Designing a nanobody against a SWIM-type domain-containing protein

The target is a SWIM-type domain-containing protein, and the sequence used here may be just one domain of it. The binding site spans several strands, nearby loops and a helical stretch near the C-terminus.

Target sequence: MNKDLDRIQSIVSEKRVKLHVFKPTQRKIWTVVGKGQEHWIDPDSNYCSCPGFYFGKLIGKTICYHLESAHLARHQNQVEEIVFSDDEFSDFLSGLIDDL

Starting nanobody (VHH): QVQLVESGGGVVQPGRSLRLSCAASGSIFRTITVGWYRQAPGKQRELVASITADGDYTNYADSVKGRFTISRDNSKNTMYLQMNSLKPEDTAVYYCYAYGFYRRRGGSLDFPEYWGQGTQVTVSS

This is the structural model for those sequences.
Amino acid sequence: MNKDLDRIQSIVSEKRVKLHVFKPTQRKIWTVVGKGQEHWIDPDSNYCSCPGFYFGKLIGKTICYHLESAHLARHQNQVEEIVFSDDEFSDFLSGLIDDL
Amino acid sequence: QVQLVESGGGVVQPGRSLRLSCAASGSIFRTITVGWYRQAPGKQRELVASITADGDYTNYADSVKGRFTISRDNSKNTMYLQMNSLKPEDTAVYYCYAYGFYRRRGGSLDFPEYWGQGTQVTVSS
Repeated sequence: MNKDLDRIQSIVSEKRVKLHVFKPTQRKIWTVVGKGQEHWIDPDSNYCSCPGFYFGKLIGKTICYHLESAHLARHQNQVEEIVFSDDEFSDFLSGLIDDL
Repeated sequence: QVQLVESGGGVVQPGRSLRLSCAASGSIFRTITVGWYRQAPGKQRELVASITADGDYTNYADSVKGRFTISRDNSKNTMYLQMNSLKPEDTAVYYCYAYGFYRRRGGSLDFPEYWGQGTQVTVSS
């Protein structure tokens, strides 16, 4: 049964892996639109803000399907990149932190 | 809700110019990044240009850099794409695109994403 594989492929093909680039500093924030909400991720350090990642780490899992989706999207060049101004960074980041 | 309506497409000869407009309904236009994507038959949709909410930063595909200029007029809730020196490979349906974030009361982020219906640009002799 490959429910996670189907889910990962859907996330990638629907462009739900987003890279937000803030200019001019070039700061970057990755998110994945999951079921019903946006998750903050860092695919370089294998971090995701979702409960599945947090509780999975406690039982020895290393990756959630959001992270798998981000890795696949980057490999397949299916990441949607959006540019924002640095003036928006503090509001964006504080909003993500408040959702954790 | 935001609706995006493109206009200004058409058929032109190579080397000519067109100006696309995207009119937005709704109050959040001033707070979101807007841009243009295009899709040629049999190809995937690609970013053409985008401009930040404040208008201070733009982004262009390499294939259009120097020929296309994106701008926005937040007082009219309208975005423009000036397309100069058009080439046959610019032939595509051009879509207005908007993406942003805003904080709902209570602290949650919302990430609105909107697409227009598309306008055809055809460059042929």

Numbering runs sequentially along each chain, not by an antibody scheme. All structures are computer models, and the binding effects are predicted from them rather than measured. Each step edits the best design so far and is compared with it.

1. What happens with T33S in CDR1 and F101R in CDR3? Result: The variant is expected to be a weaker binder and is dropped. Binder Thr33 rests on target Ile82 and hydrogen-bonds to the Val83 backbone, while binder Phe101 lies against target Phe84, Glu88, Asp91 and Phe92. Arginine may suit those aromatic neighbors poorly, but the variant cannot be placed reliably, so its contacts are unknown.

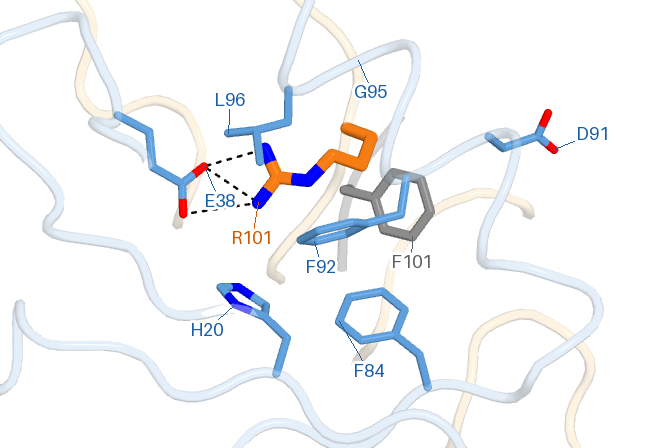
F101R near target Phe84, Asp91 and Phe92, with the old side chain gray, the new one orange and target residues blue. In every panel, a dashed line is a polar contact in that particular model; the description keeps to bonds found in a majority of the models.

2. How does the design respond to D54T in CDR2 and Y99L in CDR3? Result: The pair is expected to reduce affinity sharply and is discarded. Binder Asp54 hydrogen-bonds to target Ser85, close to the like-charged Asp87. Binder Tyr99 covers target His20, Ile82 and Phe84 and hydrogen-bonds to His20, which a leucine side chain cannot do. No dependable pose emerges to test that explanation.

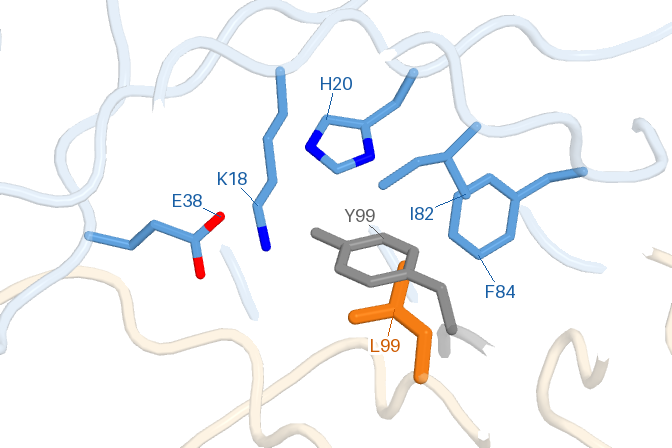
Y99L near target His20, Ile82 and Phe84.

3. What about Y57Q in CDR2 with Y99T? Result: A weaker binder is expected, so the starting design stays. Binder Tyr57 lies across target Lys23, Pro24 and Ser85. Replacing both tyrosines with smaller polar residues probably sacrifices packing surface, although the variant's position on the target is uncertain.

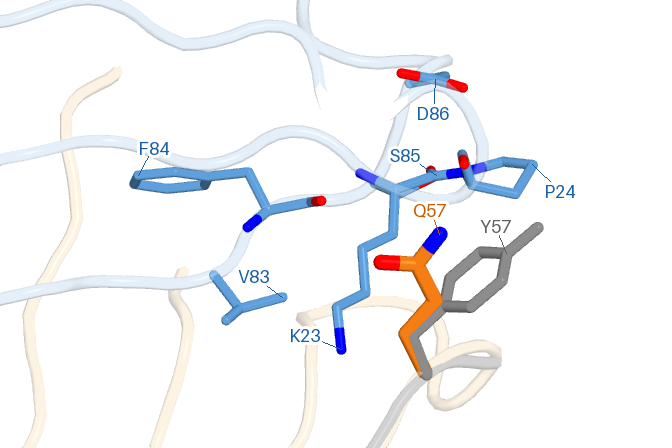
Y57Q near target Lys23, Pro24 and Ser85, with the variant laid onto the earlier design's pose.

4. What do D56R in CDR2 and S108G in CDR3 do? Result: This is expected to be a much stronger binder, and both edits carry forward. Binder Asp56 has no stable contact, whereas arginine hydrogen-bonds to target Ser85 and forms a salt bridge with Asp87. Binder Gly108, like the serine, only grazes the target, but nearby Arg103 gains packing on target Gly95 and Arg104 pairs with target Asp99. Better charge matching and a loop freer to settle may both contribute.

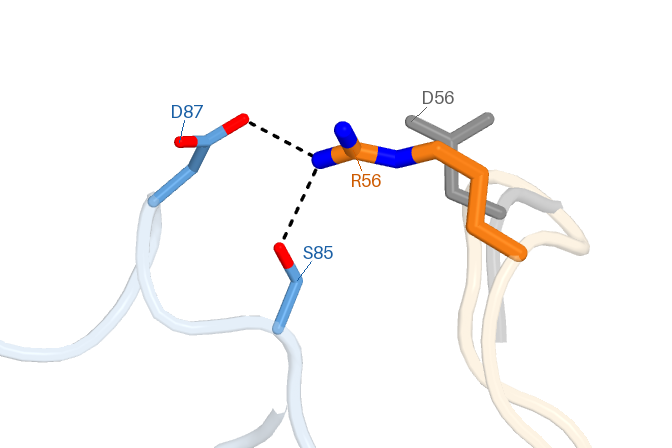
D56R with target Ser85 and Asp87.

5. How do I51V in CDR2 and G108T fare? Result: They are expected to reduce affinity and are not kept. Binder position 51 makes no lasting contact either way. With Thr108, the binder loses the new contacts of Arg103 and Arg104, and its Leu109 leaves target Phe92. A branched side chain may restrict a loop shape that glycine allows.

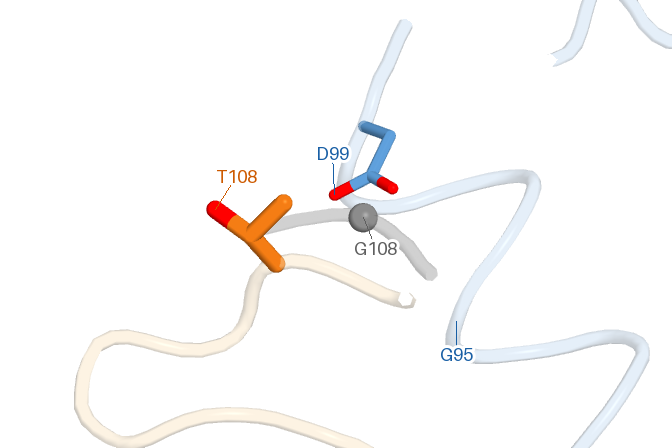
G108T near target Gly95 and Asp99.

6. What follows from S50D and Y57I, both in CDR2? Result: A far weaker binder is expected, and the pair is set aside. Binder Ser50 only brushes target Val83, so aspartate could put a charge beside a nonpolar group. Isoleucine also lacks the flat ring that binder Tyr57 lays on target Lys23 and Pro24. Both explanations are tentative, since the model finds no reliable pose.

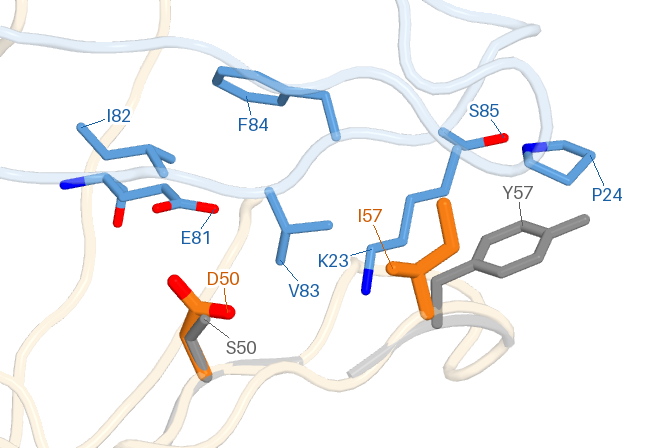
Y57I and S50D near target Lys23, Pro24 and Val83, with the variant laid onto the earlier design's pose.

7. What is the effect of I32L in CDR1 with F101W? Result: The edits are expected to enhance affinity and join the best design so far. Binder Trp101 keeps the phenylalanine's packing on target Phe84, Glu88, Asp91 and Phe92 and adds a hydrogen bond to Glu88. An indole, with its broad face and NH group, plausibly suits this aromatic and acidic patch. Binder Gly108 also gains a backbone hydrogen bond with target Gly95. Binder position 32 stays out of steady contact, and its share is unknown.

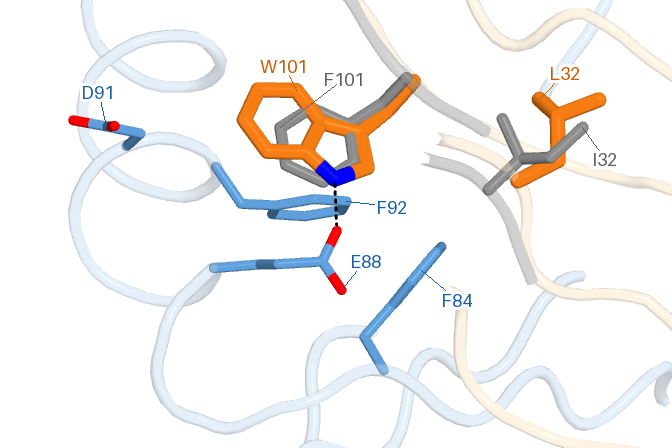
F101W and I32L, shown with target Phe84, Glu88, Asp91 and Phe92.

8. How do A53S and N59E in CDR2 affect binding? Result: A stronger binder is expected, and both are retained. Binder Glu59 rests on target Val83 as the asparagine does, and adds a salt bridge to Lys23, while the binder's Thr58 backbone loses its hydrogen bond to that lysine. Binder Ser53 comes within light reach of target Glu88, and binder Phe111 gains target Thr31. The charge pair is a likely contributor, though it is not tested alone.

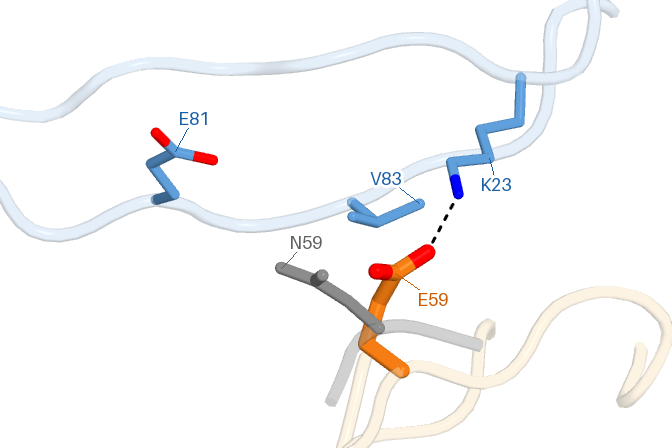
N59E with target Lys23 and Val83.

9. What comes of G108D and F111I in CDR3? Result: The pair is expected to reduce affinity greatly and is rejected. Binder Phe111 spans target Thr31, Val33, Glu38 and Phe92, but isoleucine reaches only Val33. Binder Asp108 loses glycine's light contact with target Gly95 and Asp98, and binder Leu109 comes off target Phe92 and Gly95. Lost aromatic packing and an acid near an acidic stretch could both be responsible.

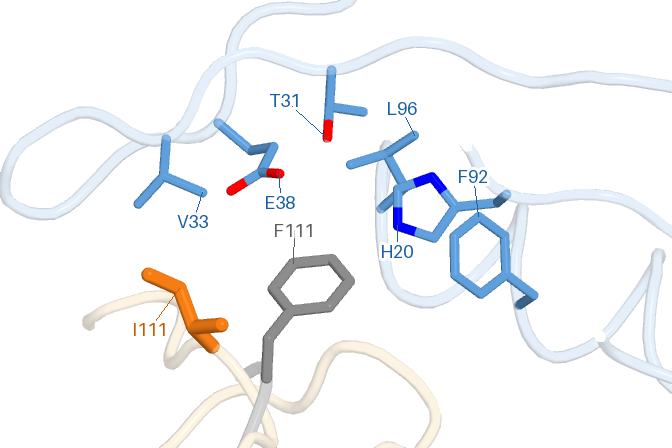
F111I near target Thr31, Val33, Glu38 and Phe92.

10. And Y97Q with L109F, also in CDR3? Result: This is expected to be a much weaker binder and goes no further. Binder Phe109 meets the same target residues as leucine: Phe92, Gly95 and Leu96. Binder position 97 trades light contact with target Lys18 and Ile82 for light contact with Glu80. Binder Tyr99 loses target Lys18 and binder Phe111 loses target Thr31, but these modest changes do not readily explain so large an effect.

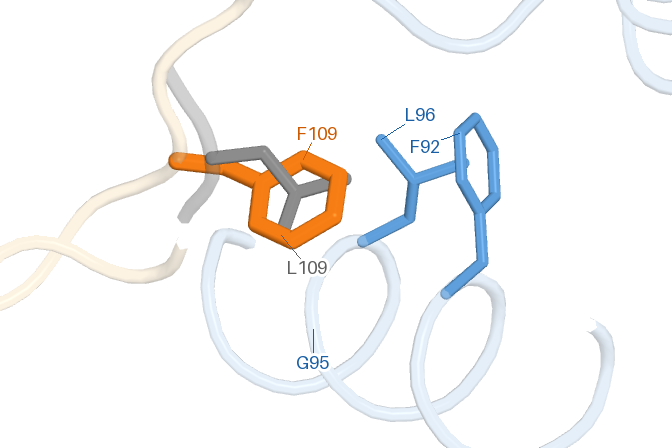
L109F with target Phe92, Gly95 and Leu96.

11. What happens when CDR3 takes G100L and R103M? Result: A large reduction in affinity is expected, so neither is adopted. Binder Arg103 lies on target Gly95 and forms a salt bridge with Asp98, while neutral methionine holds no steady contact. Binder Leu100 loses the glycine's faint contact with target Phe84, and the pose shifts. The missing charge, added bulk in the loop, or both may be the cause.

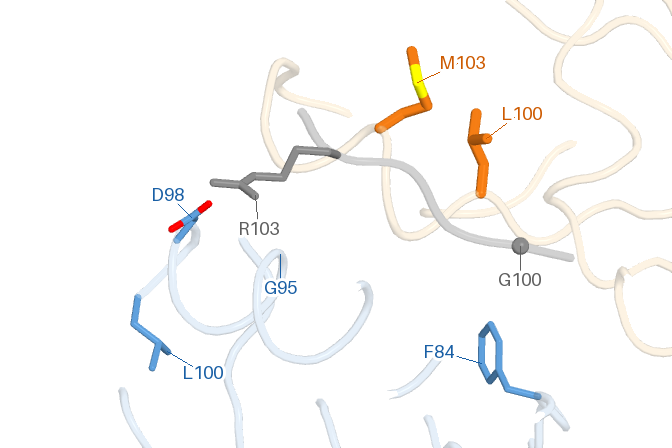
R103M and G100L near target Phe84, Gly95 and Asp98.

12. How does R103K combine with F111L? Result: The variant is expected to be a far weaker binder and is dropped. Binder Lys103 keeps the positive charge yet makes no stable contact, and binder Leu111 retains only target Val33. The nanobody shifts, and its Leu109 leaves target Phe92 and Gly95. Charge alone may be insufficient at position 103, or the smaller residue at 111 may pull the loop out of place.

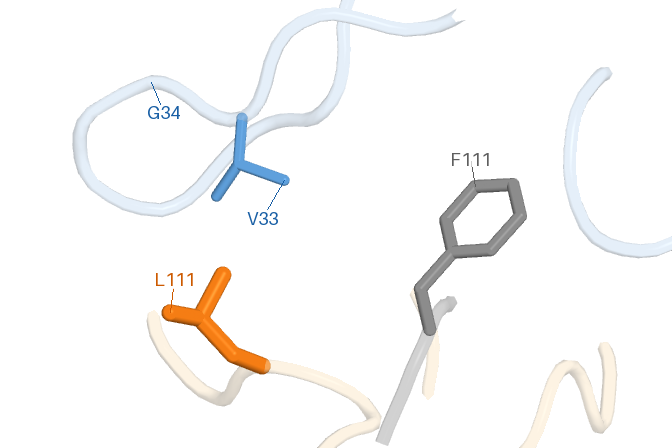
F111L near target Val33 and Gly34, with the old binder laid onto the new pose.

13. What do D54H and W101I bring? Result: They are expected to reduce affinity substantially and are discarded. Binder His54 removes the like charge beside target Asp87 but forms no steady contact. Binder Ile101 still touches target Phe84 and Phe92, but gives up packing on Glu88 and Asp91 and the hydrogen bond to Glu88. This suggests that being hydrophobic is not enough at position 101.

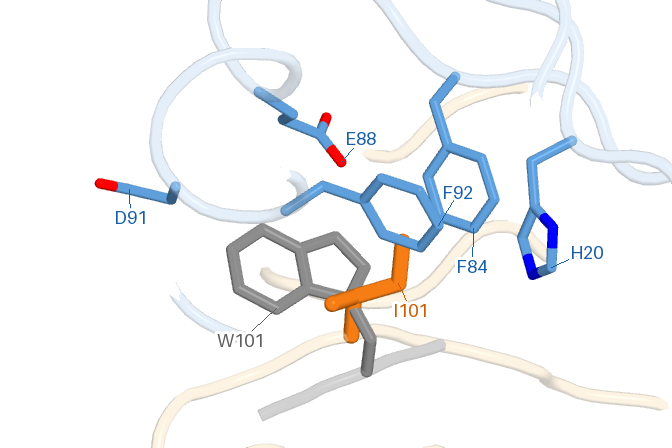
W101I near target Phe84, Glu88, Asp91 and Phe92.

14. What is the outcome of Y97K with Y99D? Result: A weaker binder is expected, leaving the best design so far in place. Binder Lys97 gains a salt bridge to target Glu80. However, aspartate at binder position 99 keeps only target Ile82, losing the tyrosine's packing on Lys18, His20 and Phe84 and its hydrogen bond to His20. The new charge pair apparently cannot make up for the ring.

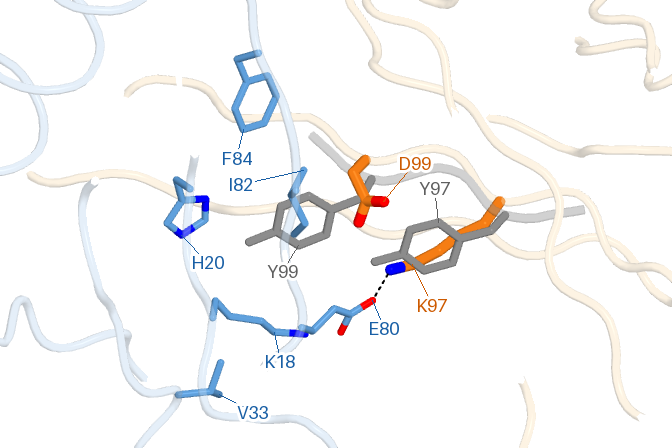
Y99D and Y97K near target Lys18, His20, Glu80, Ile82 and Phe84.

15. How does D54R perform alongside F111L? Result: This is expected to be a much weaker binder and is not kept. Binder Arg54 turns a like-charge encounter with target Asp87 into a salt bridge. Yet binder Leu111 again holds only target Val33, and the pose moves. Every replacement of Phe111 so far accompanies a large predicted loss, despite different partner edits, which points to the missing ring.

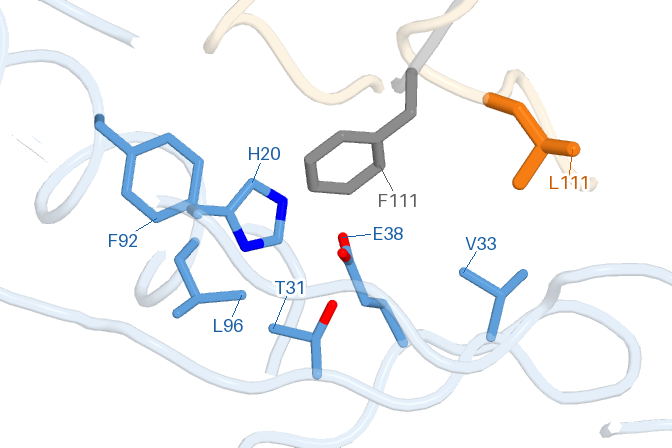
F111L near target Thr31, Val33, Glu38 and Phe92.

16. What results from R56S and Y99I? Result: The pair is expected to reduce affinity steeply and is set aside. Binder Ser56 loses the salt bridge to target Asp87 and merely skims Ser85. Binder Ile99 keeps target Ile82 but leaves Lys18, His20 and Phe84, and binder Thr33 loses its packing on Ile82. The loss probably draws on both positions.

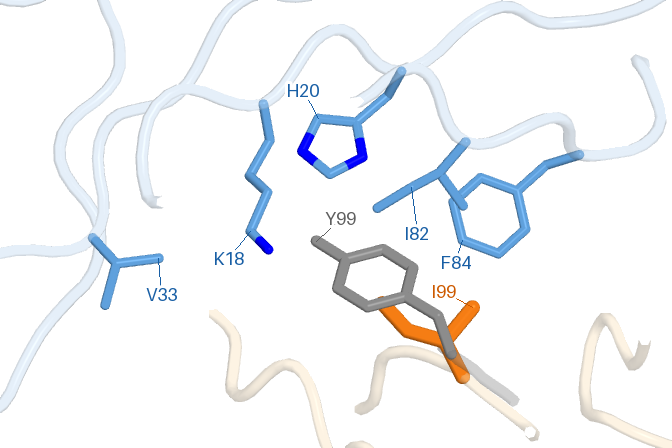
Y99I near target Lys18, His20, Ile82 and Phe84.

17. What about R56K with Y57F? Result: Affinity is expected to stay about the same, and the best design so far stands. Binder Lys56 preserves the salt bridge to target Asp87, and binder Phe57 covers target Lys23, Pro24 and Ser85 just as tyrosine does. The positive charge and the ring seem to be what count, with the tyrosine hydroxyl dispensable.

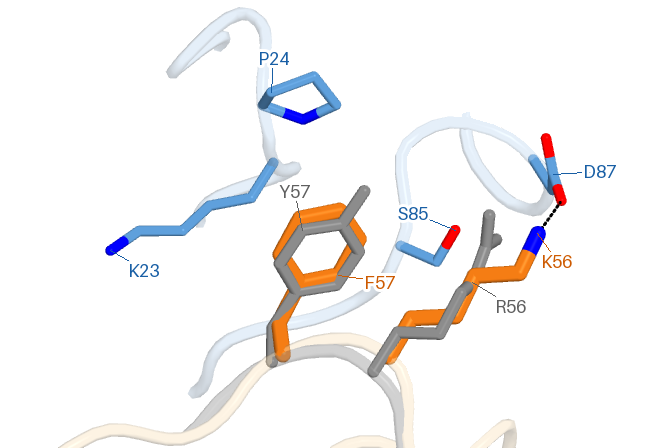
Y57F and R56K with target Lys23, Pro24, Ser85 and Asp87.

18. How do T33V and the CDR3 edit R104N turn out? Result: They are expected to reduce affinity and are not adopted. Valine at binder position 33 packs on target Ile82 and Phe84, but has no hydroxyl to bond with the Val83 backbone. Binder Arg104, which pairs with target Glu38 in the best design so far, becomes an asparagine without steady contact. Either lost polar interaction could account for the decline.

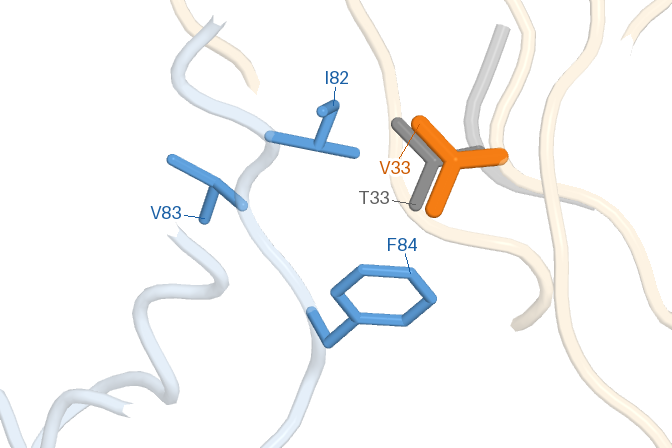
T33V with target Ile82, Val83 and Phe84.

The best design overall comes from step 8 and carries I32L, A53S, D56R, N59E, F101W and S108G. Its interface is modelled with confidence, and it is expected to be a much stronger binder than the starting nanobody.

Final sequence: QVQLVESGGGVVQPGRSLRLSCAASGSIFRTLTVGWYRQAPGKQRELVASITSDGRYTEYADSVKGRFTISRDNSKNTMYLQMNSLKPEDTAVYYCYAYGWYRRRGGGLDFPEYWGQGTQVTVSS

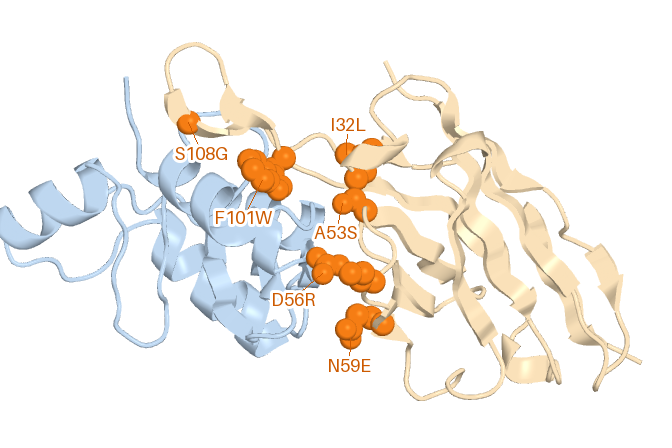
The final complex, with the target pale blue, the binder pale orange and side chains that differ from the start as orange spheres.

What does this target want from a binder? With the caution that the edits come in pairs, the predictions favor an aromatic core in CDR3: Tyr99 against target His20, Ile82 and Phe84, Trp101 against target Phe84, Glu88 and Phe92, and Phe111 across target Val33, Glu38 and Phe92. They also favor tyrosine or phenylalanine at binder position 57 over target Lys23 and Pro24, threonine at 33 for its backbone hydrogen bond, and glycine at 108 beside Leu109, which lies on the target helix.

Around that core, the predictions favor matched charges: arginine or lysine at binder position 56 for target Asp87, glutamate at 59 for target Lys23, and arginines at 103 and 104 for target Asp98 and Glu38. They argue against replacing the rings with aliphatic or polar side chains, adding bulk to the CDR3 glycines, or giving up aromatic packing in return for a new salt bridge.